The binder covers a patch of strands and loops on the sporulation protein YqfC from Eubacteriales, where hydrophobic side chains lie among acidic and basic ones and backbone groups are open to hydrogen bonding.

The target sequence is: MNIPSMRLYGKTRVQILSHKGLCGFSGEEIQILSAVGIICVCGKNLEITEINDEYISIKGCIDRIAYKD

The starting design, a 125-residue nanobody, is: EVQLVESGGGLVEAGGSLRLSCVASGLTSSIKLMAWFRQVPGQEREFVSHILMKSGSAYYADSVKGRFTISRDNAKNAMYLQMNELKPDDTAVYYCAALPIYRDDYGDLRSAGFWGQGTQVTVSS

Predicted complex (target, then binder):
């Protein structure tokens, strides 16, 4: 099962599972590689609170989550 | 704070190899990920590769898979990028980045990205 999944907790936290790593990180945008494309978590004051082989946890003010073409 | 120093850049002919190094100093025990990015003047900074420091799991941009290999040495707080089969399109300033994740004195999880000064890689045709 290589398909990424996401758990969004309000507008302040997201957990992304089955990732292929990080390809960009800043307080305004975090880019996550996945088997189906790059996931962009966009917002303000974004911080990565956990990263391991299974998931990435992000907190902050989340404005938009989208795939990058 | 974390300080990063890159080395190993230079001029090489197409098809050649270079090995980049990045050594971290300061509060290095909380570093969870180290990465290489590259930038050509006038373009956005481009992801190259990263490694999870605990597991050693490596991740690569498609443009470098099979040619570049990232590794780490936790004892030296160092990360390396072996670049083989270099192409003129690989010409860029290569930046080391580190992502510490730590718990502050109040128990809150914190993170911030740290960047090196960059090292020039030039691949001649």
């Amino acid at each position: 099962m290589n398909i990424p999944s996401m758990r969004l907790y309000g507008k302040t936290r997201v957990q992304i599972l089955s990732h292929k790593g990080l390809c960009g990180f800043s307080g305004e945008e975090i880019q996550i590689l996945s088997a189906v494309g790059i996931i962009c978590v966009c917002g303000k004051n974004l911080e990565i609170t956990e990263i391991n082989d299974e998931y990435i946890s992000i907190k902050g003010c989340i404005d938009r989550i989208a795939y990058k073409d | 704070e974390v300080q990063l120093v890159e080395s190993g850049g230079g001029l090489v002919e197409a098809g050649g190899s270079l090995r980049l190094s990045c050594v971290a100093s300061g509060l290095t025990s909380s570093i969870k990920l180290m990465a290489w990015f590259r930038q050509v003047p006038g373009q956005e900074r481009e992801f190259v590769s990263h490694i999870l420091m605990k597991s050693g799991s490596a991740y690569y941009a498609d443009s470098v898979k099979g040619r570049f290999t990232i590794s780490r040495d936790n004892a030296k707080n160092a990360m390396y990028l072996q670049m083989n089969e270099l192409k003129p399109d690989d010409t860029a300033v290569y930046y080391c980045a580190a992502l510490p994740i730590y718990r502050d004195d109040y128990g809150d999880l914190r993170s911030a990205g740290f960047w090196g000064q960059g090292t020039q890689v030039t691949v001649s045709s």

All structures and binding changes described here are computed, and none is confirmed by measurement. Numbering is sequential along each chain and follows no antibody scheme.

At the start, the binder's CDR2 lies against the target's loops, with Ser55, Ser57 and Tyr59 hydrogen bonding to target Asp53. CDR3 follows the target strand from Glu47 to Glu50, while framework aromatics cover target Cys23 and Phe25.

The first variant changes leucine 52 to phenylalanine in CDR2 and leucine 109 to arginine in CDR3. With these edits applied, predicted binding is reduced. Phe52 reaches target His19, and Arg109 gains a salt bridge to target Glu50 but loses the backbone hydrogen bond to target Lys59. Binder Tyr59 also releases target Asp53, so the new contacts may not repay the lost ones.

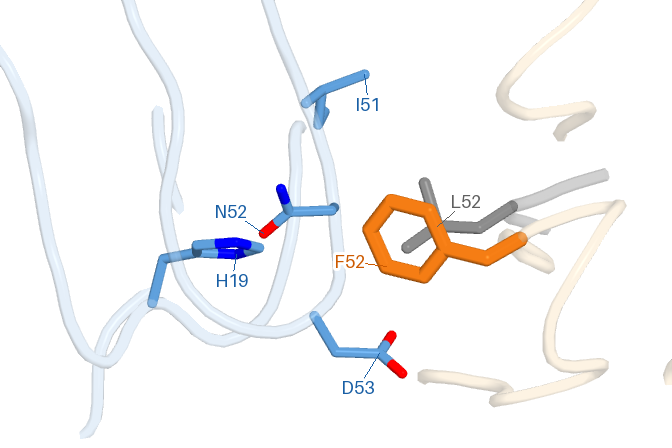
Leucine 52 to phenylalanine beside target His19, Ile51, Asn52 and Asp53, with the old side chain gray, the new one orange and target residues blue. Only one of the repeated predictions is pictured each time, with dashes for its possible hydrogen bonds; only those that persist from model to model count as bonds in the text.

The variant changing only leucine 109 to arginine is predicted to bind far less tightly than the starting design. Leucine rests against target Thr49, a place that may suit a charged chain poorly. The variant cannot be placed reliably, leaving unexplained why it fares worse than the pair.

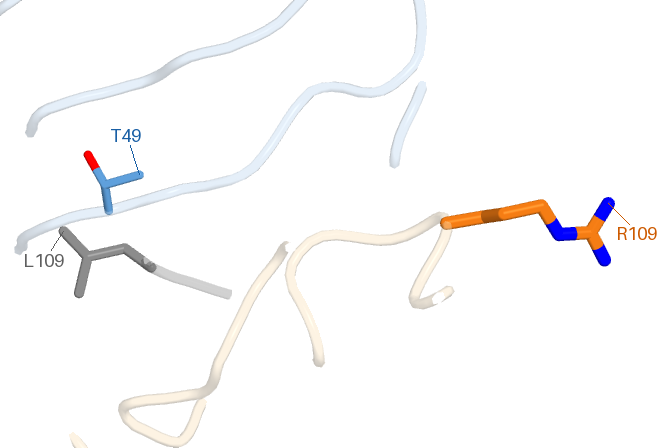
Leucine 109 to arginine near target Thr49, overlaid on the earlier design's pose.

When glycine 113 is changed to alanine in CDR3, computed affinity holds. The added methyl turns a glancing contact with target Phe25 into packing, while binder Tyr59 loses its bond to target Asp53. The two effects may cancel, and the edit is not kept.

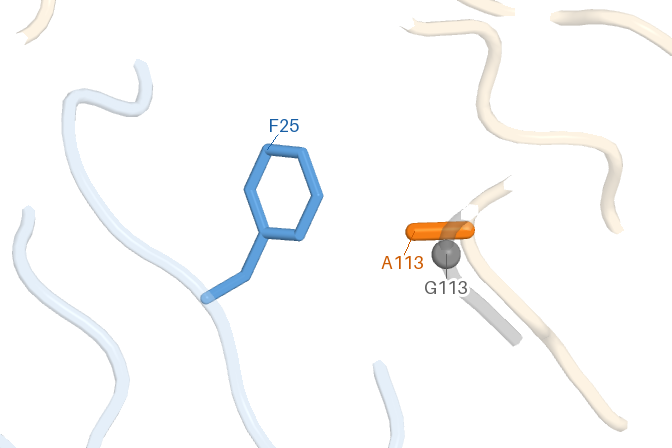
Glycine 113 to alanine beside target Phe25.

In the variant changing only leucine 52 to phenylalanine, the binder's modelled hold is weaker. The ring gains target His19 but leaves Asp53, and binder Tyr59 loses both its packing against target Gly21 and its bond to Asp53. In this background, the larger side chain seems to unsettle its neighbours.

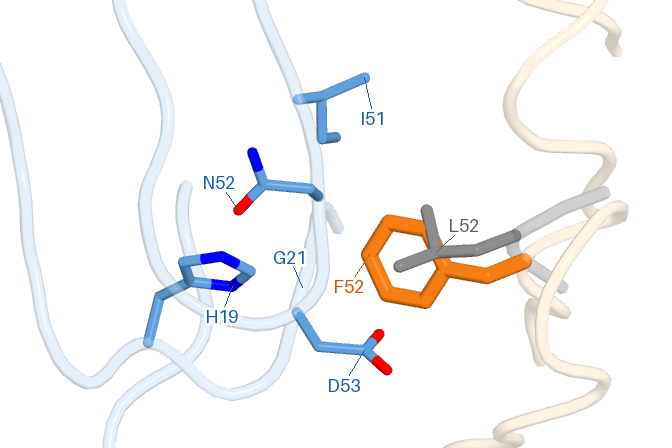
Leucine 52 to phenylalanine among target His19, Gly21, Ile51, Asn52 and Asp53.

Bearing leucine 99 to methionine and serine 111 to histidine, both in CDR3, the binder is expected to bind far less strongly. Leu99 ordinarily touches target Ile48, while Ser111 hydrogen bonds to target Glu47 and the Ile48 backbone. No dependable complex emerges. Histidine may fit this close approach badly, but the two edits are not separated.

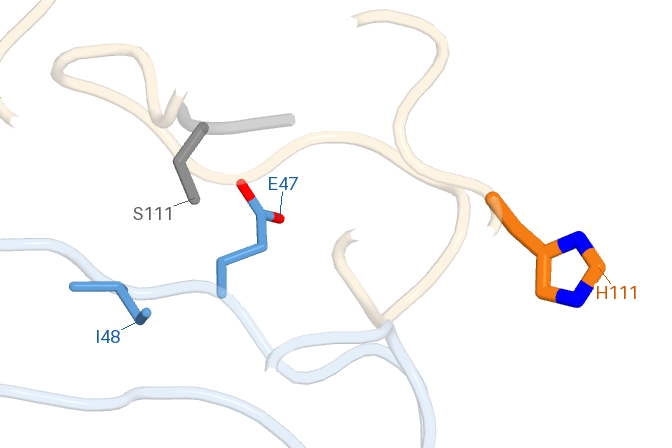
Serine 111 to histidine near target Glu47 and Ile48, overlaid on the earlier design's pose.

For leucine 33 to tyrosine in CDR1 with tyrosine 59 to methionine in CDR2, affinity is estimated to be far lower than at the start. Binder Tyr33 extends beyond target Leu22 to Phe25 and Ile51. Met59, however, has no hydroxyl for target Asp53 and only grazes target Lys20, and binder His50 and Ser57 lose their hydrogen bonds too. Extra packing apparently cannot replace this polar network.

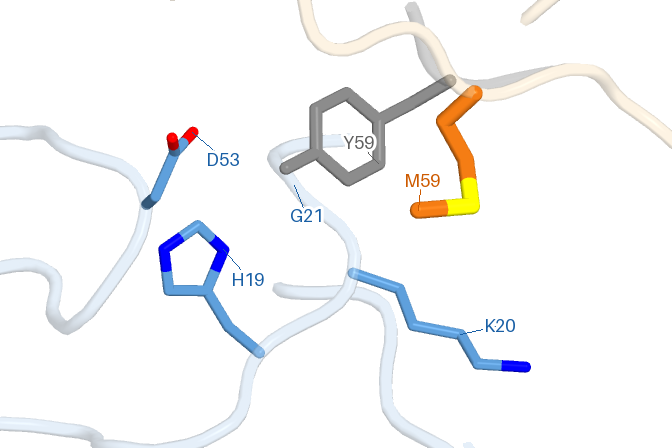
Tyrosine 59 to methionine beside target His19, Lys20, Gly21 and Asp53.

With leucine 33 to tyrosine and leucine 52 to lysine applied, predicted binding is greatly reduced. The two leucines contact target Leu22 and target Ile51 to Asp53, respectively. Added bulk at one or charge at the other could be responsible, but the variant's position is too uncertain to tell.

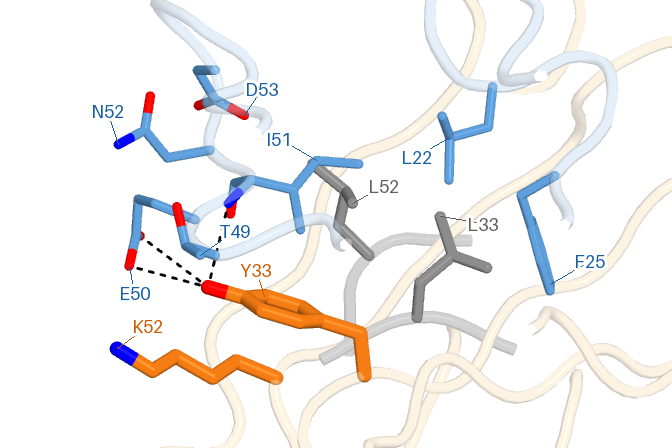
Leucine 33 to tyrosine and leucine 52 to lysine, with target Leu22, Phe25 and Thr49 to Asp53.

The serine 111 to alanine variant is predicted to bind far less tightly than the starting design. Although it yields no reliable structure, this edit is informative because it removes only a hydroxyl. Crowding is therefore unlikely, which suggests that the serine's hydrogen bond to the backbone of target Ile48 anchors CDR3.

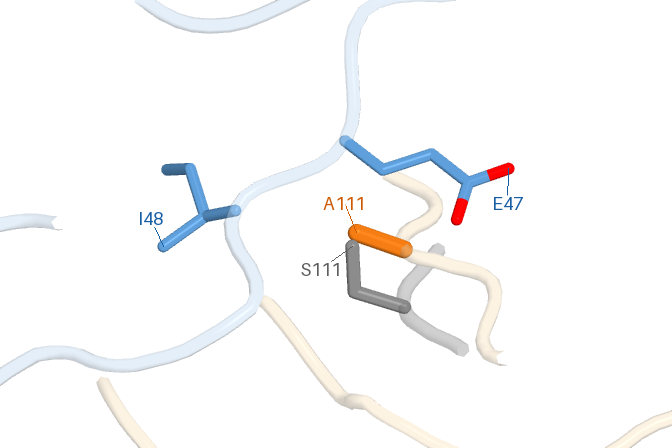
Serine 111 to alanine beside target Glu47 and Ile48.

When proline 100 to valine and glycine 113 to alanine enter CDR3 together, computed affinity rises. Neither residue at position 100 makes a lasting target contact. Ala113 meets target Phe25 as binder Phe37 leaves it, and Ser111 gains another hydrogen bond to target Glu47 and packing against Ile48. Since alanine alone changes little, replacing the rigid proline may let the loop settle, perhaps with alanine's help. Both edits carry forward in the best design so far.

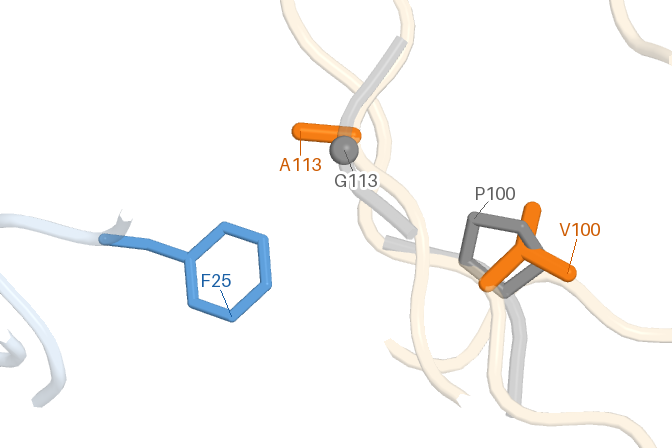
Glycine 113 to alanine and proline 100 to valine, with target Phe25.

In the variant changing isoleucine 101 to tryptophan in CDR3, the modelled hold is much weaker. Isoleucine spans target Ile48, Thr49 and Glu50, whereas the indole misses Ile48. Binder Ser111 and Ser55 also lose bonds to target Glu47 and Asp53, respectively, suggesting that the bulky ring shifts the wider interface.

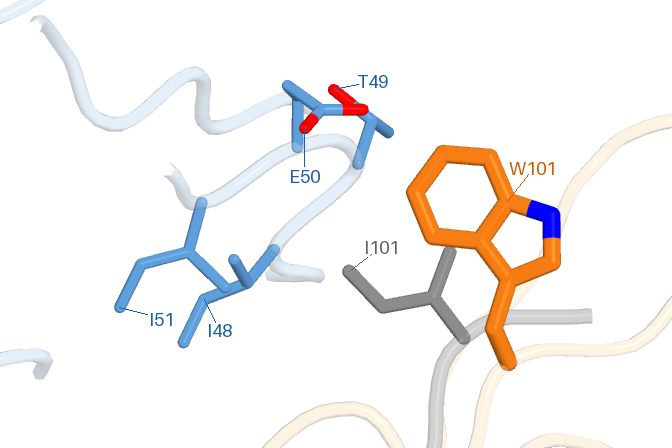
Isoleucine 101 to tryptophan against target Ile48 to Ile51.

Bearing aspartate 108 to isoleucine and alanine 113 to threonine in CDR3, the binder is expected to bind less strongly. Position 108 only brushes target Lys59 either way. Thr113 still meets target Phe25, but binder Leu99 loses that ring and Ser111 loses its added bond to target Glu47. The branched threonine may crowd this corner, though it is not tested alone.

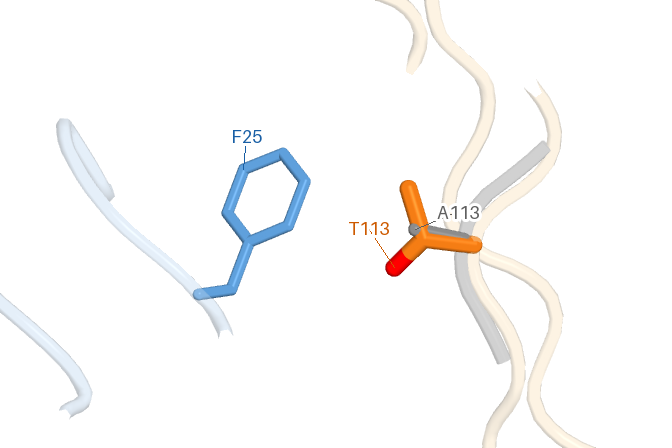
Alanine 113 to threonine beside target Phe25.

The leucine 52 to tyrosine variant's affinity is estimated to be far below that of the best design so far. Tyrosine keeps leucine's contacts with target Ile51, Asn52 and Asp53, while binder Leu33 and Tyr59 slip from target Leu22 and Gly21, respectively. These modest changes do not explain so large a drop.

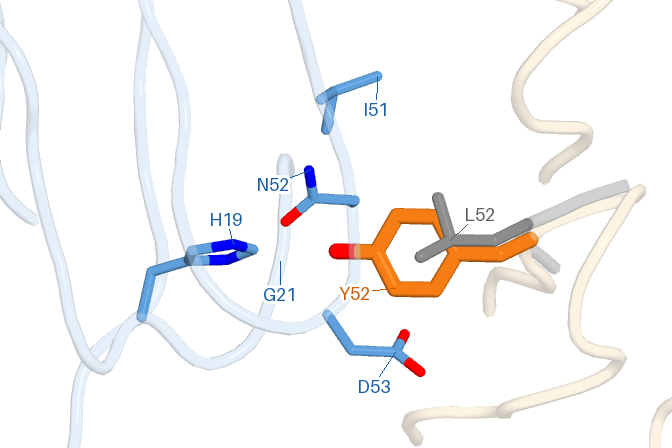
Leucine 52 to tyrosine among target His19, Gly21, Ile51, Asn52 and Asp53.

With leucine 99 to phenylalanine applied, predicted binding is sharply reduced. The ring retains target Phe25 and Ile48 and adds Ile51, but binder Leu33 leaves target Leu22, and the binder's framework Lys65 approaches the similarly charged target Lys20. The rigid ring may tilt the binder despite touching more of the hydrophobic patch.

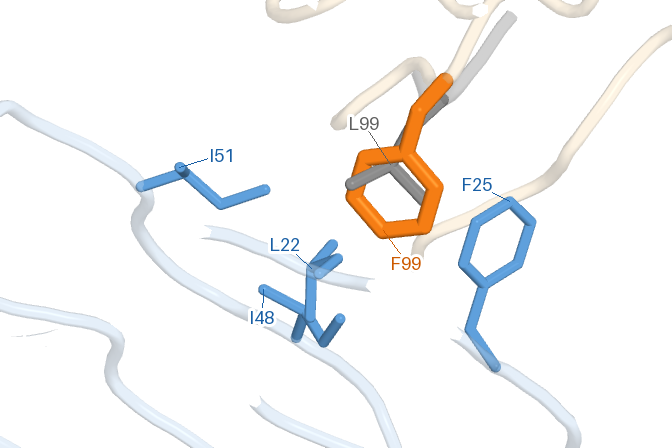
Leucine 99 to phenylalanine among target Leu22, Phe25, Ile48 and Ile51.

The variant combining isoleucine 101 to asparagine and serine 111 to tyrosine is predicted to bind far less tightly than the best design so far. Its placement is unresolved. Either edit could loosen CDR3 from the strand around target Ile48, since one replaces hydrophobic packing with an amide and the other puts a large ring in place of the hydrogen-bonding serine.

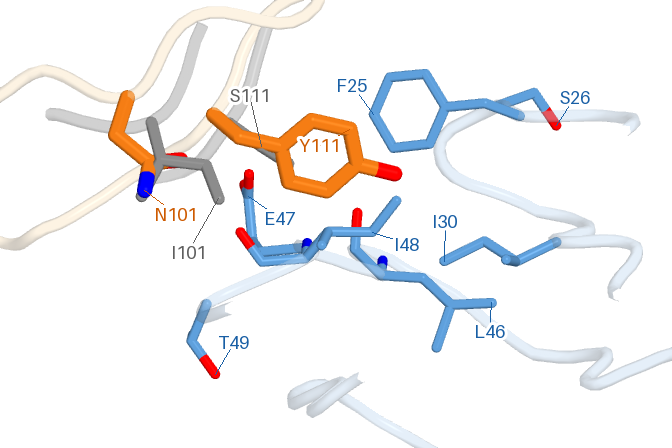
Serine 111 to tyrosine and isoleucine 101 to asparagine near target Phe25 and Leu46 to Thr49, overlaid on the earlier design's pose.

When lysine 32 to arginine in CDR1 accompanies alanine 113 to glycine, computed affinity stays about level. Where lysine skims target Ile51, arginine forms a salt bridge with target Glu50, while glycine gives up most contact with target Phe25. The changes may offset each other or both matter little, and neither is kept.

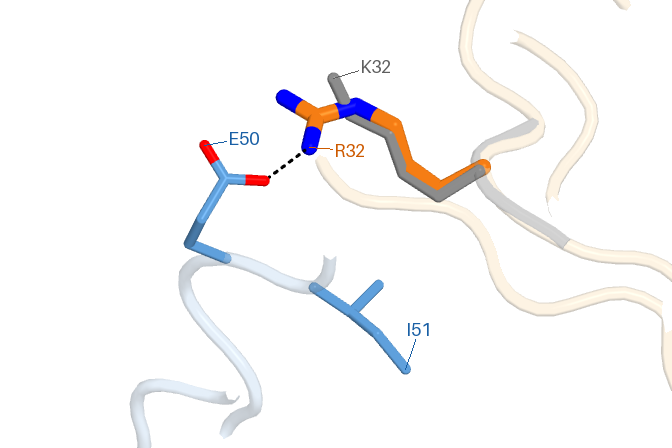
Lysine 32 to arginine beside target Glu50 and Ile51.

In the serine 111 to lysine variant, the modelled hold is far weaker. A positive charge might seem to suit target Glu47, but no trustworthy bound arrangement results. The long chain probably cannot reproduce serine's short hydrogen bonds to target Glu47 and Ile48.

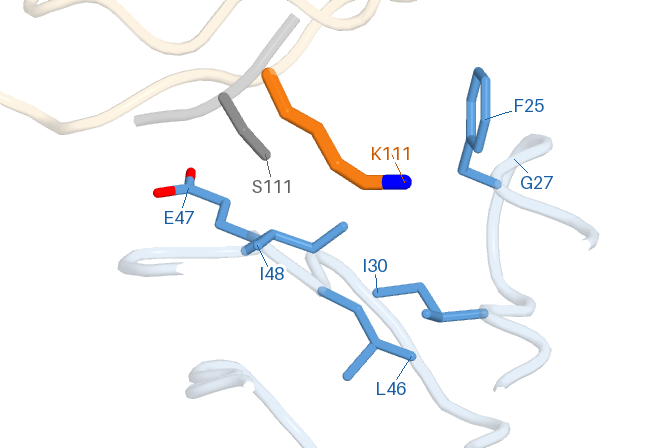
Serine 111 to lysine near target Phe25, Leu46, Glu47 and Ile48.

Bearing leucine 52 to phenylalanine, now alongside Val100 and Ala113, the binder is expected to bind more strongly. The ring adds target His19 while keeping Ile51, Asn52 and Asp53, and binder Leu99 reaches target Ile51, although binder Leu33 leaves target Leu22. This time Tyr59 retains its bond to target Asp53. The altered CDR3 may thus seat the binder so that the ring fits without disturbing that network. This variant becomes the best design so far.

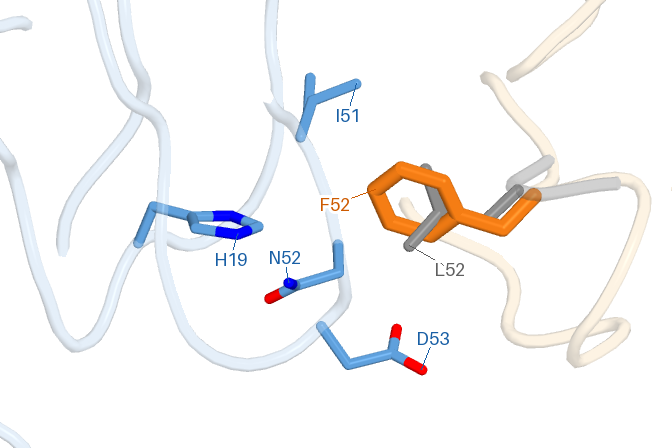
Leucine 52 to phenylalanine beside target His19, Ile51, Asn52 and Asp53.

For arginine 110 to alanine with serine 111 to arginine, affinity is estimated to be far lower. Moving the arginine along CDR3 removes the side chains that form a salt bridge and a hydrogen bond with target Glu47. There is no reliable complex to inspect, and losing the serine could be enough by itself.

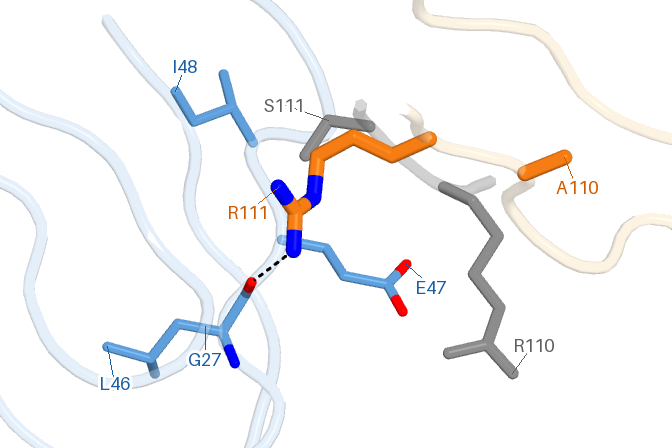
Serine 111 to arginine and arginine 110 to alanine near target Gly27, Leu46, Glu47 and Ile48.

The best design overall carries leucine 52 to phenylalanine, proline 100 to valine and glycine 113 to alanine. Its interface is confidently modelled, and it is predicted to bind far better than the start.

Its sequence is: EVQLVESGGGLVEAGGSLRLSCVASGLTSSIKLMAWFRQVPGQEREFVSHIFMKSGSAYYADSVKGRFTISRDNAKNAMYLQMNELKPDDTAVYYCAALVIYRDDYGDLRSAAFWGQGTQVTVSS

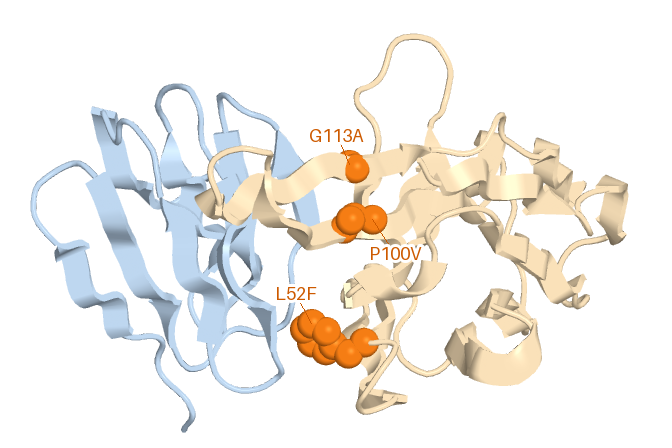
The whole final complex, with the target pale blue, the binder pale orange and side chains that differ from the start as orange spheres.

Against this target, the predictions favor two polar anchors with closely fitted hydrophobic packing. One anchor is binder Ser111 on target Glu47 and Ile48, supported by the Arg110 salt bridge, and every variant lacking that serine fares far worse. The other is the hydroxyl cluster of binder Ser55, Ser57 and Tyr59 around target Asp53. Along the target strand, the predictions prefer aliphatic side chains at binder positions 99, 101 and 109, with Val100 in the loop and a small residue at 113 facing target Phe25. Phenylalanine at binder position 52 is favored only once the CDR3 edits are present. The choices to avoid are large aromatics at 99 or 101, arginine at 109, tyrosine at 52, and added contacts that cost either anchor its hydrogen bonds.